Researcher: What surface does this minibinder cover? The target is RNA 2',3'-cyclic phosphodiesterase from Pseudomonadota.

Target sequence: MSGNEVAQQHRLFFALRPTPGAVQAIVAARQQACERHGLKGRPVAAERLHVTLHWLADHDEFPRALCDAACAAGAKLAAEPFDVRFDQVGSIGGARDPGPLVLSGGENLAALRRFQRALGDEMKAAGIGHYARSHFKPHVSLLYPGVYVAREAIEPLEWRVDELLLIDSHVGKSVHEVLGRWPLLQRQGALAW

Starting binder, 63 residues: EPVDFSDYPGDSLEWFFDNHGPKRFARLFAESFASDGGAGNFSIAQLEKALRLLKRARRKKRR

Backbone model:
């Protein structure tokens, strides 16, 4: 059995996408951080900016059974829209081994953490719970500068999350294919009692 | 502060491996496993990707 030369894989993940206005604010914040710190590196394309909730691995062949189970989990998730607030920028990793520059947040991401956990519970019910992450650090990857930037406060970036996505990133092609899309619905009984 | 391997989603894992090399990648993995949470720090996706990256380095070394 010879090894496969895998140039293109299917990277499946559940994600949230920023609104168009949030994308513009993210790009501006990234530019400002790059100017403040003299950063170089290829930016994440605007159409690929996202928050990953659960990574379902990379696959040599399209994983139809996994995709079906993931879609079942996404369809069963019952959640209303919620706000996110990212108010920090800095490197993942440490000074000796820096990762990408990301947006991150503190205490005001509780709704996002609850949403990610609820999705993980539906993944368990659908038989794919082994992909669910229990240690969730929400972030938006901005660029890969190869240098460490200590976390710092920024003007908060906020948007309303109203949609869950399942994405195949088609590794090597710079393409995000939407495999599933589930709007988060305000119940029509949003009665104020 | 020790680097937490769980902070690296798939494209970040591949970037880290390519940018820092397999030795530092393996150290990061080991440190993350030894940190708070232990084996709970890892999804199946992270373990599978780590194995693929290390296998890629092994093939290149043989040439």
């Amino acid at each position: 059995m010879s090894g496969n030369e895998v140039a293109q894989q299917h990277r499946l993940f559940f994600a949230l996408r920023p609104t168009p206005g949030a994308v513009q604010a993210i790009v501006a914040a990234r530019q400002q951080a790059c100017e403040r710190h003299g950063l170089k590196g290829r930016p994440v394309a605007a159409e690929r900016l996202h928050v990953t909730l659960h990574w379902l691995a990379d696959h040599d062949e399209f994983p139809r059974a996994l995709c079906d189970a993931a879609c079942a989990a996404g369809a069963k998730l019952a959640a209303e829209p919620f706000d996110v607030r990212f108010d920090q920028v800095g490197s993942i990793g440490g000074a000796r081994d820096p990762g990408p520059l990301v947006l991150s947040g503190g205490e005001n991401l509780a709704a996002l953490r609850r949403f990610q956990r609820a999705l993980g519970d539906e993944m368990k019910a659908a038989g794919i719970g082994h992909y669910a992450r229990s240690h969730f650090k929400p972030h938006v990857s901005l660029l890969y500068p190869g240098v460490y930037v200590a976390r710092e406060a920024i003007e908060p970036l906020e948007w309303r999350v109203d949609e869950l996505l399942l994405i195949d990133s088609h590794v090597g092609k710079s393409v995000h294919e939407v495999l599933g899309r589930w709007p988060l619905l305000q119940r029509q009984g949003a009665l104020a009692w | 502060e020790p680097v937490d391997f769980s902070d690296y989603p798939g494209d970040s894992l591949e970037w880290f491996f390519d940018n820092h090399g397999p030795k530092r990648f393996a150290r990061l993995f080991a440190e993350s496993f030894a940190s708070d949470g232990g084996a709970g720090n890892f999804s199946i996706a992270q373990l599978e990707k780590a194995l693929r990256l290390l296998k890629r380095a092994r093939r290149k070394k043989r040439r």

Modeller: It covers a patch of strands and the loops around them. The target's strands present Trp55 along with charged Arg11 and Asp58, while its stretches from Ile92 to Pro100 and His130 to Gly146 supply much of the rest. All structures and outcomes here are computed predictions, untested by experiment.

Researcher: What does Asp11Glu, in the binder's first helix, do?

Modeller: It scores below the starting design, which remains the parent, meaning the best design so far. Asp11 hydrogen bonds to the target's Tyr144, whereas the variant has no reliable placement. The charge is unchanged, so the extra length may fit poorly in this parent.

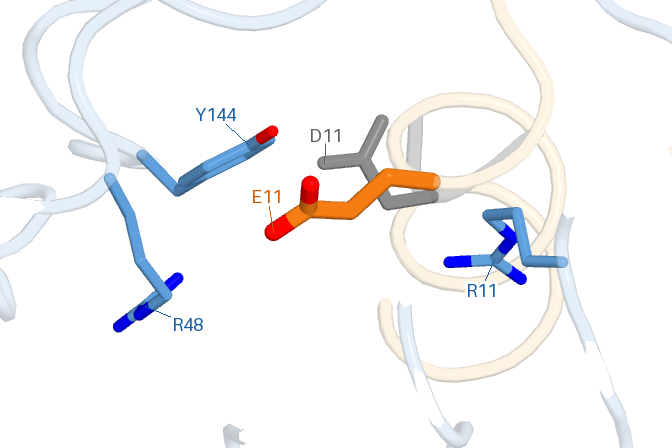
Asp11Glu, with the old side chain gray, the new one orange, and target Arg11, Arg48 and Tyr144 blue. The close-ups each come from a single predicted structure, whose polar contacts are dashed; the text counts only contacts that most of the models share.

Researcher: And Asp11Leu at the same position?

Modeller: Computed binding goes down, and the binder's position is uncertain. Leucine has no charge and cannot hydrogen bond to target Tyr144 through its side chain, which may explain the loss.

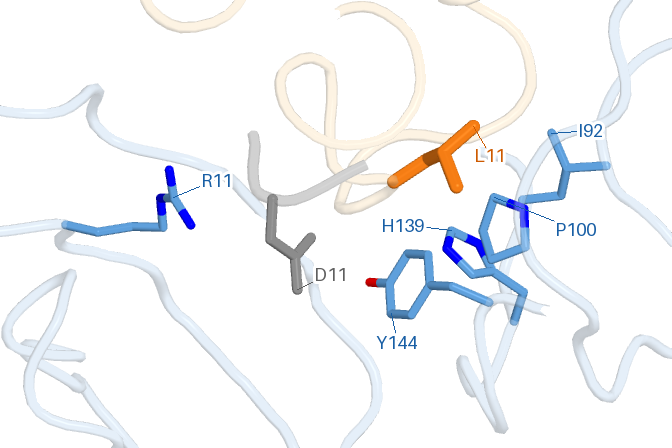
Asp11Leu laid onto the parent's pose, with target Arg11, His139 and Tyr144.

Researcher: How about Asp7Tyr, in the opening loop?

Modeller: It is predicted to be tolerated, without gain, so Asp7 stays. Tyrosine gives up a salt bridge to the target's Lys137 but lies against that residue, His135 and Phe136. The added packing plausibly offsets the lost charge pair.

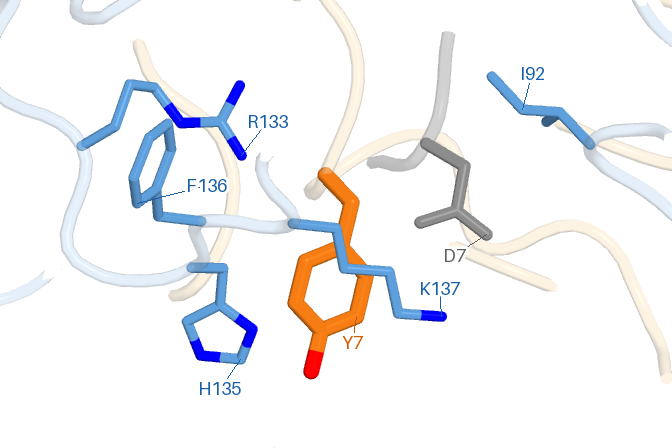
Asp7Tyr beside target His135, Phe136 and Lys137.

Researcher: What happens with Pro9Asp, just before the first helix?

Modeller: Computed binding goes up sharply, and this becomes the parent. Proline rests against target His139, while aspartate only grazes target Thr52 and Trp55, too little to explain the gain. Elsewhere, binder Asp11 gains a salt bridge to target Arg11 and binder Asn41 meets target His135, though binder Lys49 loses its hydrogen bond to target Gln9. Removing the rigid proline may let its neighbours settle better.

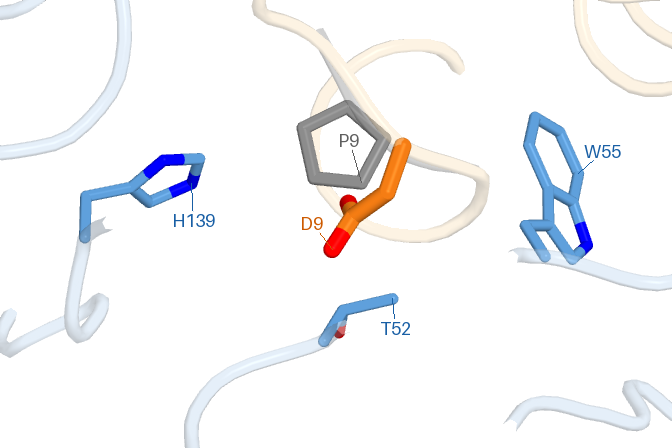
Pro9Asp with target Thr52, Trp55 and His139.

Researcher: The next step is Lys49Gln, in the third helix.

Modeller: That is predicted to be damaging and is dropped. Glutamine keeps contact with target Trp55 and removes a positive charge near target Arg11, but the salt bridge to target Asp58 becomes a hydrogen bond. The attraction seems to be worth more than the repulsion costs.

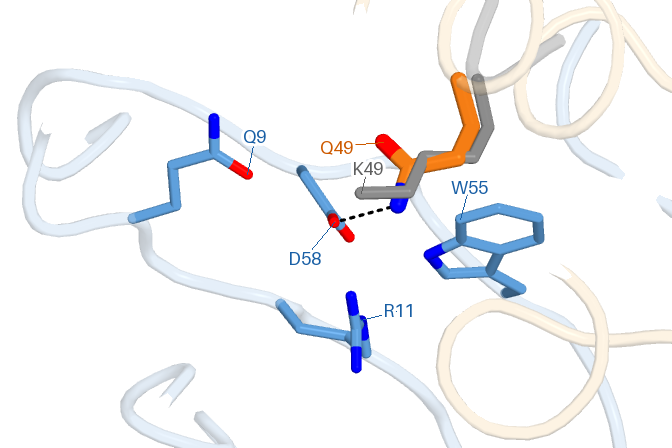
Lys49Gln with target Arg11, Trp55 and Asp58.

Researcher: What about Leu13Gly/Glu14Pro/His20Arg, all in the first helix?

Modeller: Together they are predicted to destabilize the complex greatly, leaving no dependable pose. In the parent, Leu13 touches target Trp55, Glu14 pairs with target Arg11, and His20 hydrogen bonds to the backbone of target Pro98. Glycine and proline also tend to weaken helices, but the blame cannot be divided.

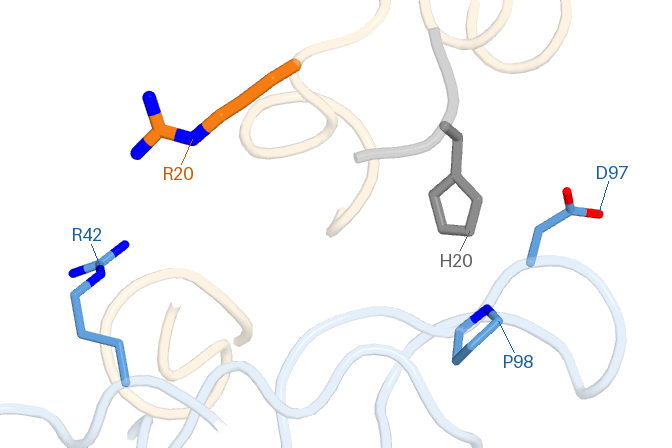
His20Arg laid onto the parent's pose, near target Arg42, Asp97 and Pro98.

Researcher: And Ser12Gln, in that same helix?

Modeller: It scores level with the parent, which keeps serine. Glutamine retains the contact with target Pro100 and adds hydrogen bonds to target His139 and Ser141. Those bonds may only repay the cost of taking polar groups out of water.

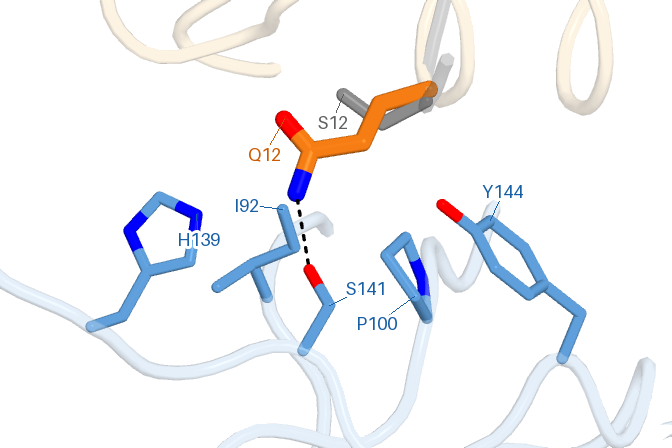
Ser12Gln with target Pro100, His139 and Ser141.

Researcher: What does Glu1Asp do at the binder's tip?

Modeller: Computed binding is essentially unchanged, and the edit is not kept. Glutamate has no consistent partner and aspartate merely brushes target Gly94, so this end appears to contribute little.

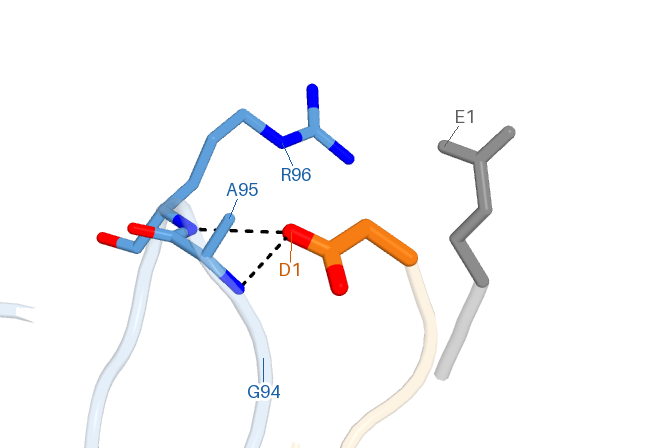
Glu1Asp near target Gly94, Ala95 and Arg96.

Researcher: How does Ser12Asp/Arg24Trp/Ser43Ala fare?

Modeller: It scores far below the parent and cannot be placed with confidence. Aspartate brings a charge to the spot beside target Pro100, and tryptophan removes the second helix's salt bridge to target Asp97. Either could be costly. Loop residue Ser43 only skims target Tyr131 and Ala132, but its edit cannot be cleared.

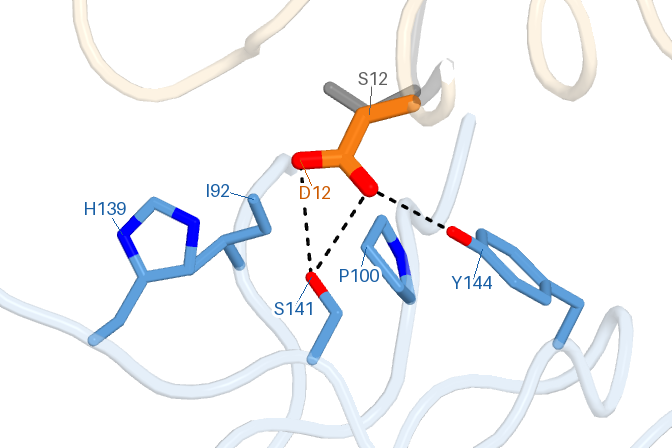
Ser12Asp with target Ile92, Pro100 and His139.

Researcher: And Tyr8His/Asp9Ile/Gly10Glu, where the loop enters the first helix?

Modeller: Computed binding goes down steeply. Tyr8 sits against target Ile92 and Gly99, whereas histidine finds no lasting contact. Nor does Glu10, and Ile9 hardly reaches the target. The binder shifts, losing the Asp11 salt bridge and the His20 hydrogen bond, so this junction may help position the helix.

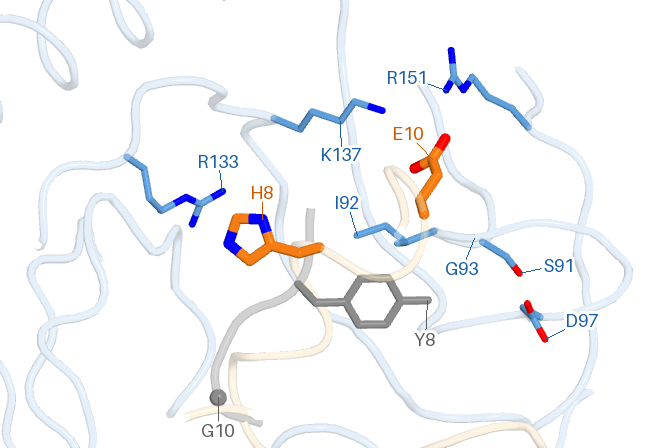
Tyr8His/Gly10Glu with target Ile92, Gly93, Asp97 and Arg133.

Researcher: What comes of Asp11Glu/Ser43Thr/Gln46His?

Modeller: The combination is predicted to be advantageous and becomes the parent. Glu11 pairs with target Arg48 in place of target Arg11 and leans on target Tyr144. Thr43 packs against target Tyr131 and Arg133, where serine makes only light contact with that region. His46, in the third helix, retains contact with target Trp55. Asp11Glu alone scores below the starting design, so either its effect depends on context, perhaps on Asp9, or its companions outweigh it.

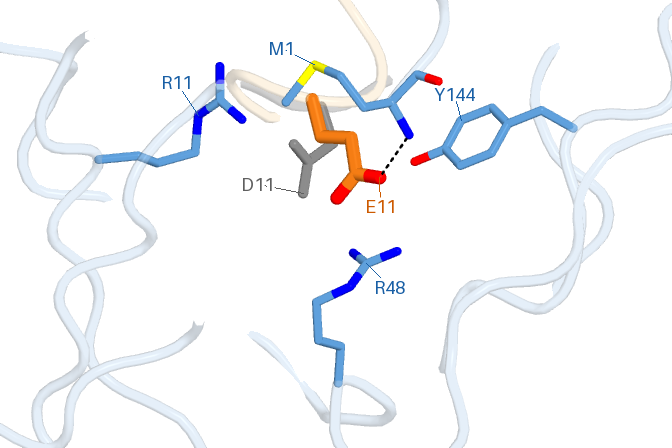
Asp11Glu with target Arg11, Arg48 and Tyr144.

Researcher: What about Gly10Tyr/Glu11Tyr/Glu14Tyr?

Modeller: It is predicted to be severely damaging, with no trustworthy pose. The first helix gives up the acids that pair with target Arg48 and Arg11 and takes on bulky rings. Both lost charge and crowding could contribute.

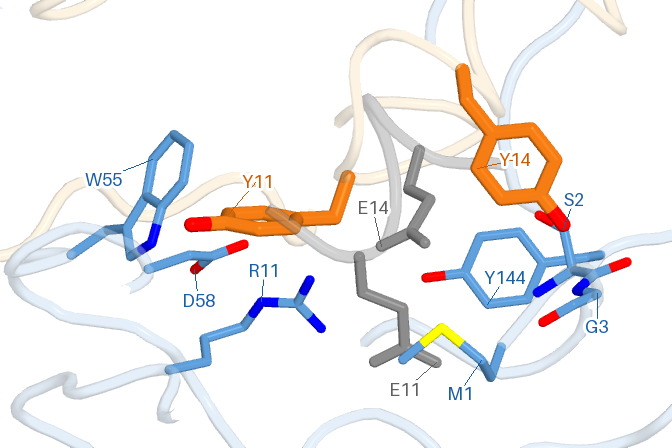
Glu11Tyr/Glu14Tyr laid onto the parent's pose, with target Arg11, Trp55, Asp58 and Tyr144.

Researcher: And Tyr8Phe, which removes a hydroxyl?

Modeller: It scores about the same as the parent, so tyrosine stays. Phenylalanine still covers target Ile92 and Gly99 and adds target Gly93, suggesting that the ring matters more than the hydroxyl.

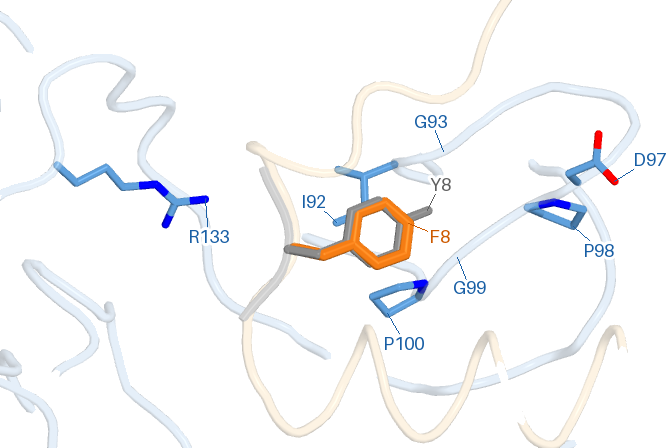
Tyr8Phe with target Ile92, Gly93 and Gly99.

Researcher: The next step is Tyr8Trp/Ser12Pro/Lys49Gln.

Modeller: This is predicted to destabilize the complex strongly, and no clear binding position emerges. Lys49Gln removes the charge that pairs with target Asp58, already unfavorable alone in an earlier parent. Proline may distort the first helix where it meets target Pro100. This step cannot separate out the tryptophan's effect.

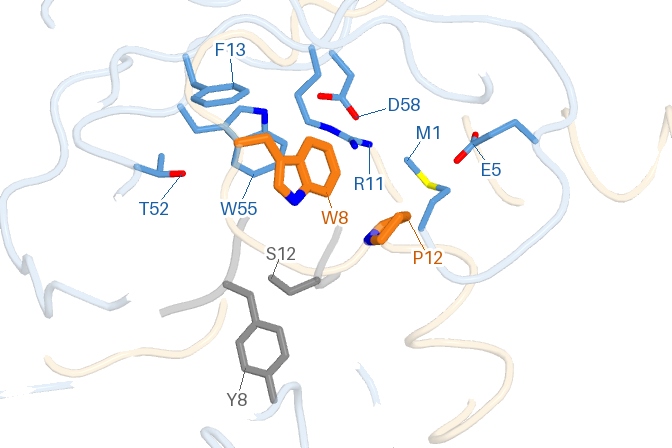
Tyr8Trp/Ser12Pro laid onto the parent's pose, with target Arg11, Phe13 and Trp55.

Researcher: How about His46Asn/Lys49Arg/Arg56Val, along the third helix?

Modeller: That variant scores far below the parent. The smaller Asn46 nearly loses touch with target Trp55, and packing also disappears between binder Asp9 and that ring, and between binder Ala45 and target Tyr131. Arg49 keeps the salt bridge to target Asp58, and position 56 has no regular partner either way. Looser packing is a plausible cause, though no edit is isolated.

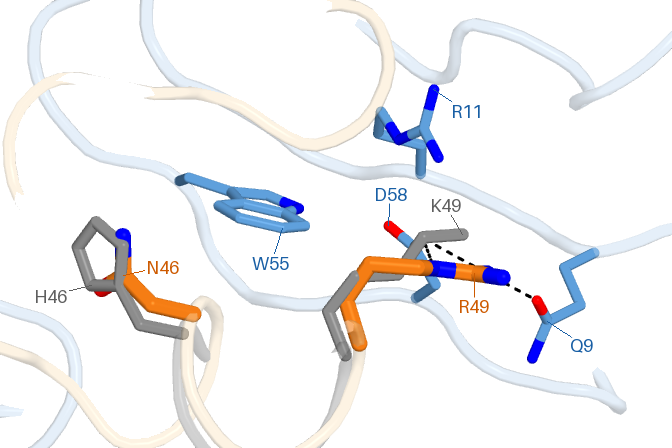
His46Asn/Lys49Arg with target Gln9, Arg11, Trp55 and Asp58.

Researcher: What does Tyr8Trp/Asn19Phe/Asn41Tyr give?

Modeller: These edits are predicted to be tolerated, with no advantage, and are not carried forward. Trp8 spreads over target Ile92, Gly93, Gly99 and Pro100. Phe19, in the first helix, meets target Gly146 more fully, and loop residue Tyr41 stays against target His135. Binder Asp7 trades its salt bridge to target Lys137 for hydrogen bonds, which may offset the added packing.

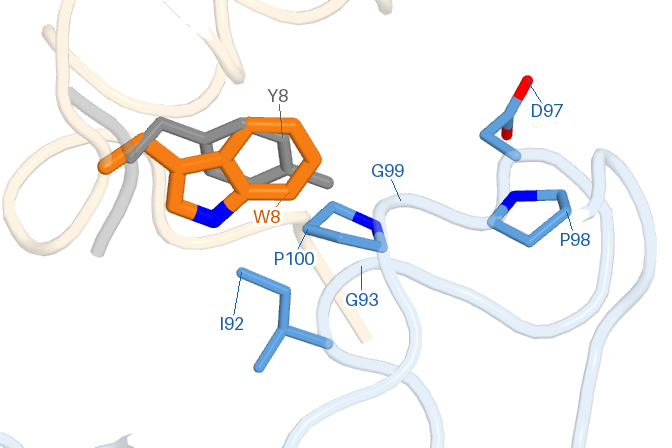
Tyr8Trp with target Ile92, Gly93, Gly99 and Pro100.

Researcher: And Gly10Tyr by itself?

Modeller: Computed binding goes down a long way. Glycine scarcely contacts the target, while tyrosine presses on the target's Arg11, Phe13 and Trp55 and hydrogen bonds to its His50. However, binder Asp9 loses its packing against target Trp55, as does binder Glu11 against target Tyr144. The ring seems to win its contacts by displacing its neighbours.

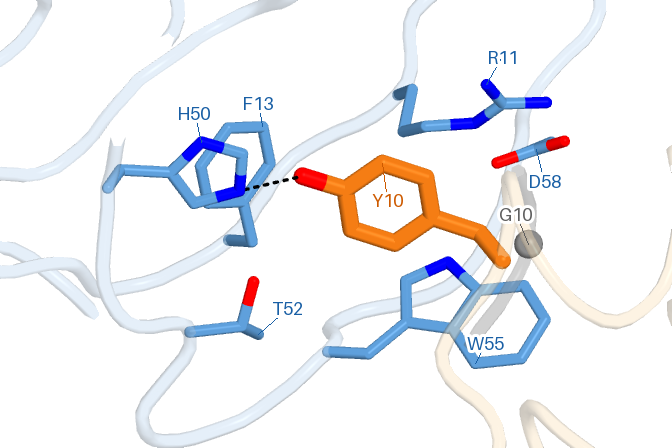
Gly10Tyr with target Arg11, Phe13, His50 and Trp55.

Researcher: What about Gly10Trp/Trp15Phe/His20Ile?

Modeller: The set is predicted to be highly damaging. Trp10 lodges against target Arg11, Phe13, Thr52 and Trp55, and binder Glu11 loses its salt bridge to target Arg48. Phe15 no longer reaches target Gly146, and Ile20 lacks histidine's hydrogen bond to target Pro98. Crowding at position 10 would fit the previous step, but all three edits may contribute.

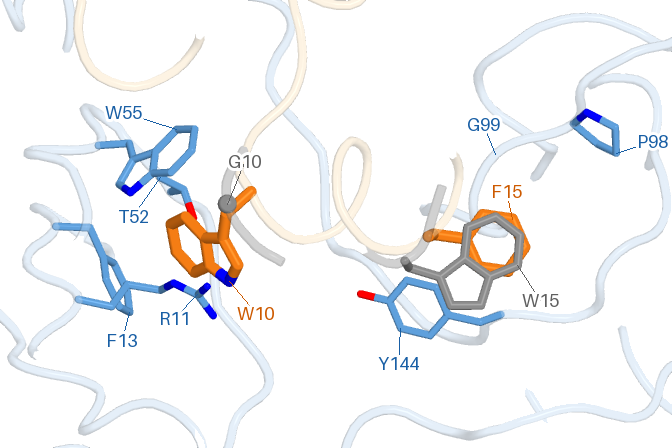
Gly10Trp/Trp15Phe with target Arg11, Trp55, Gly99 and Tyr144.

Researcher: Which design comes out best overall?

Modeller: The one carrying Pro9Asp/Asp11Glu/Ser43Thr/Gln46His. It scores far above the start, and its interface is predicted with confidence.

Final sequence: EPVDFSDYDGESLEWFFDNHGPKRFARLFAESFASDGGAGNFTIAHLEKALRLLKRARRKKRR

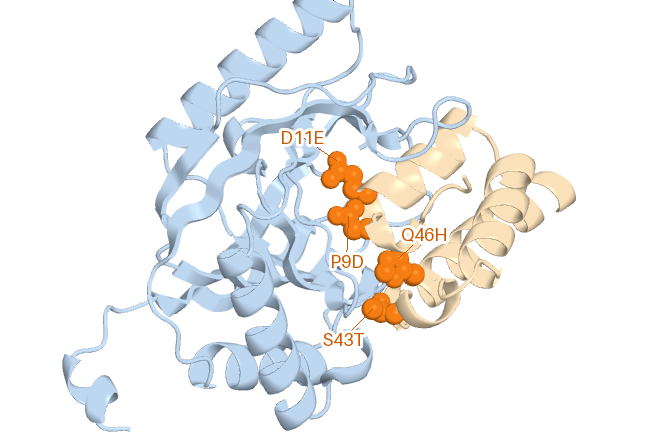
The whole final complex, with the target pale blue, the binder pale orange, and side chains that differ from the start as orange spheres.

Researcher: So what does this target want from a binder?

Modeller: The predictions favor close packing around target Trp55, supplied by binder Asp9, Leu13, Ala45, His46 and Lys49. Aspartate in place of proline at 9 is the only gain traced to a single edit. They also favor matched charges: binder acids at 11 and 14 facing target Arg48 and Arg11, and binder Lys49 and Arg24 facing target Asp58 and Asp97.

Around that centre, binder position 8 appears to suit a large aromatic ring, whether tyrosine, phenylalanine or tryptophan. Binder Trp15 covers target Gly99 and Tyr144, His20 bonds to the backbone of target Pro98, and Thr43 meets target Tyr131, though none of these is edited alone. Binder positions 1, 7 and 12 allow some variation.

The predictions disfavor bulk at binder Gly10 and loss of the charge at 49. Less certainly, since the edits come in groups, they disfavor proline within the first helix and a smaller side chain at 46. Extra contacts alone do not ensure better computed binding, especially when they displace existing ones.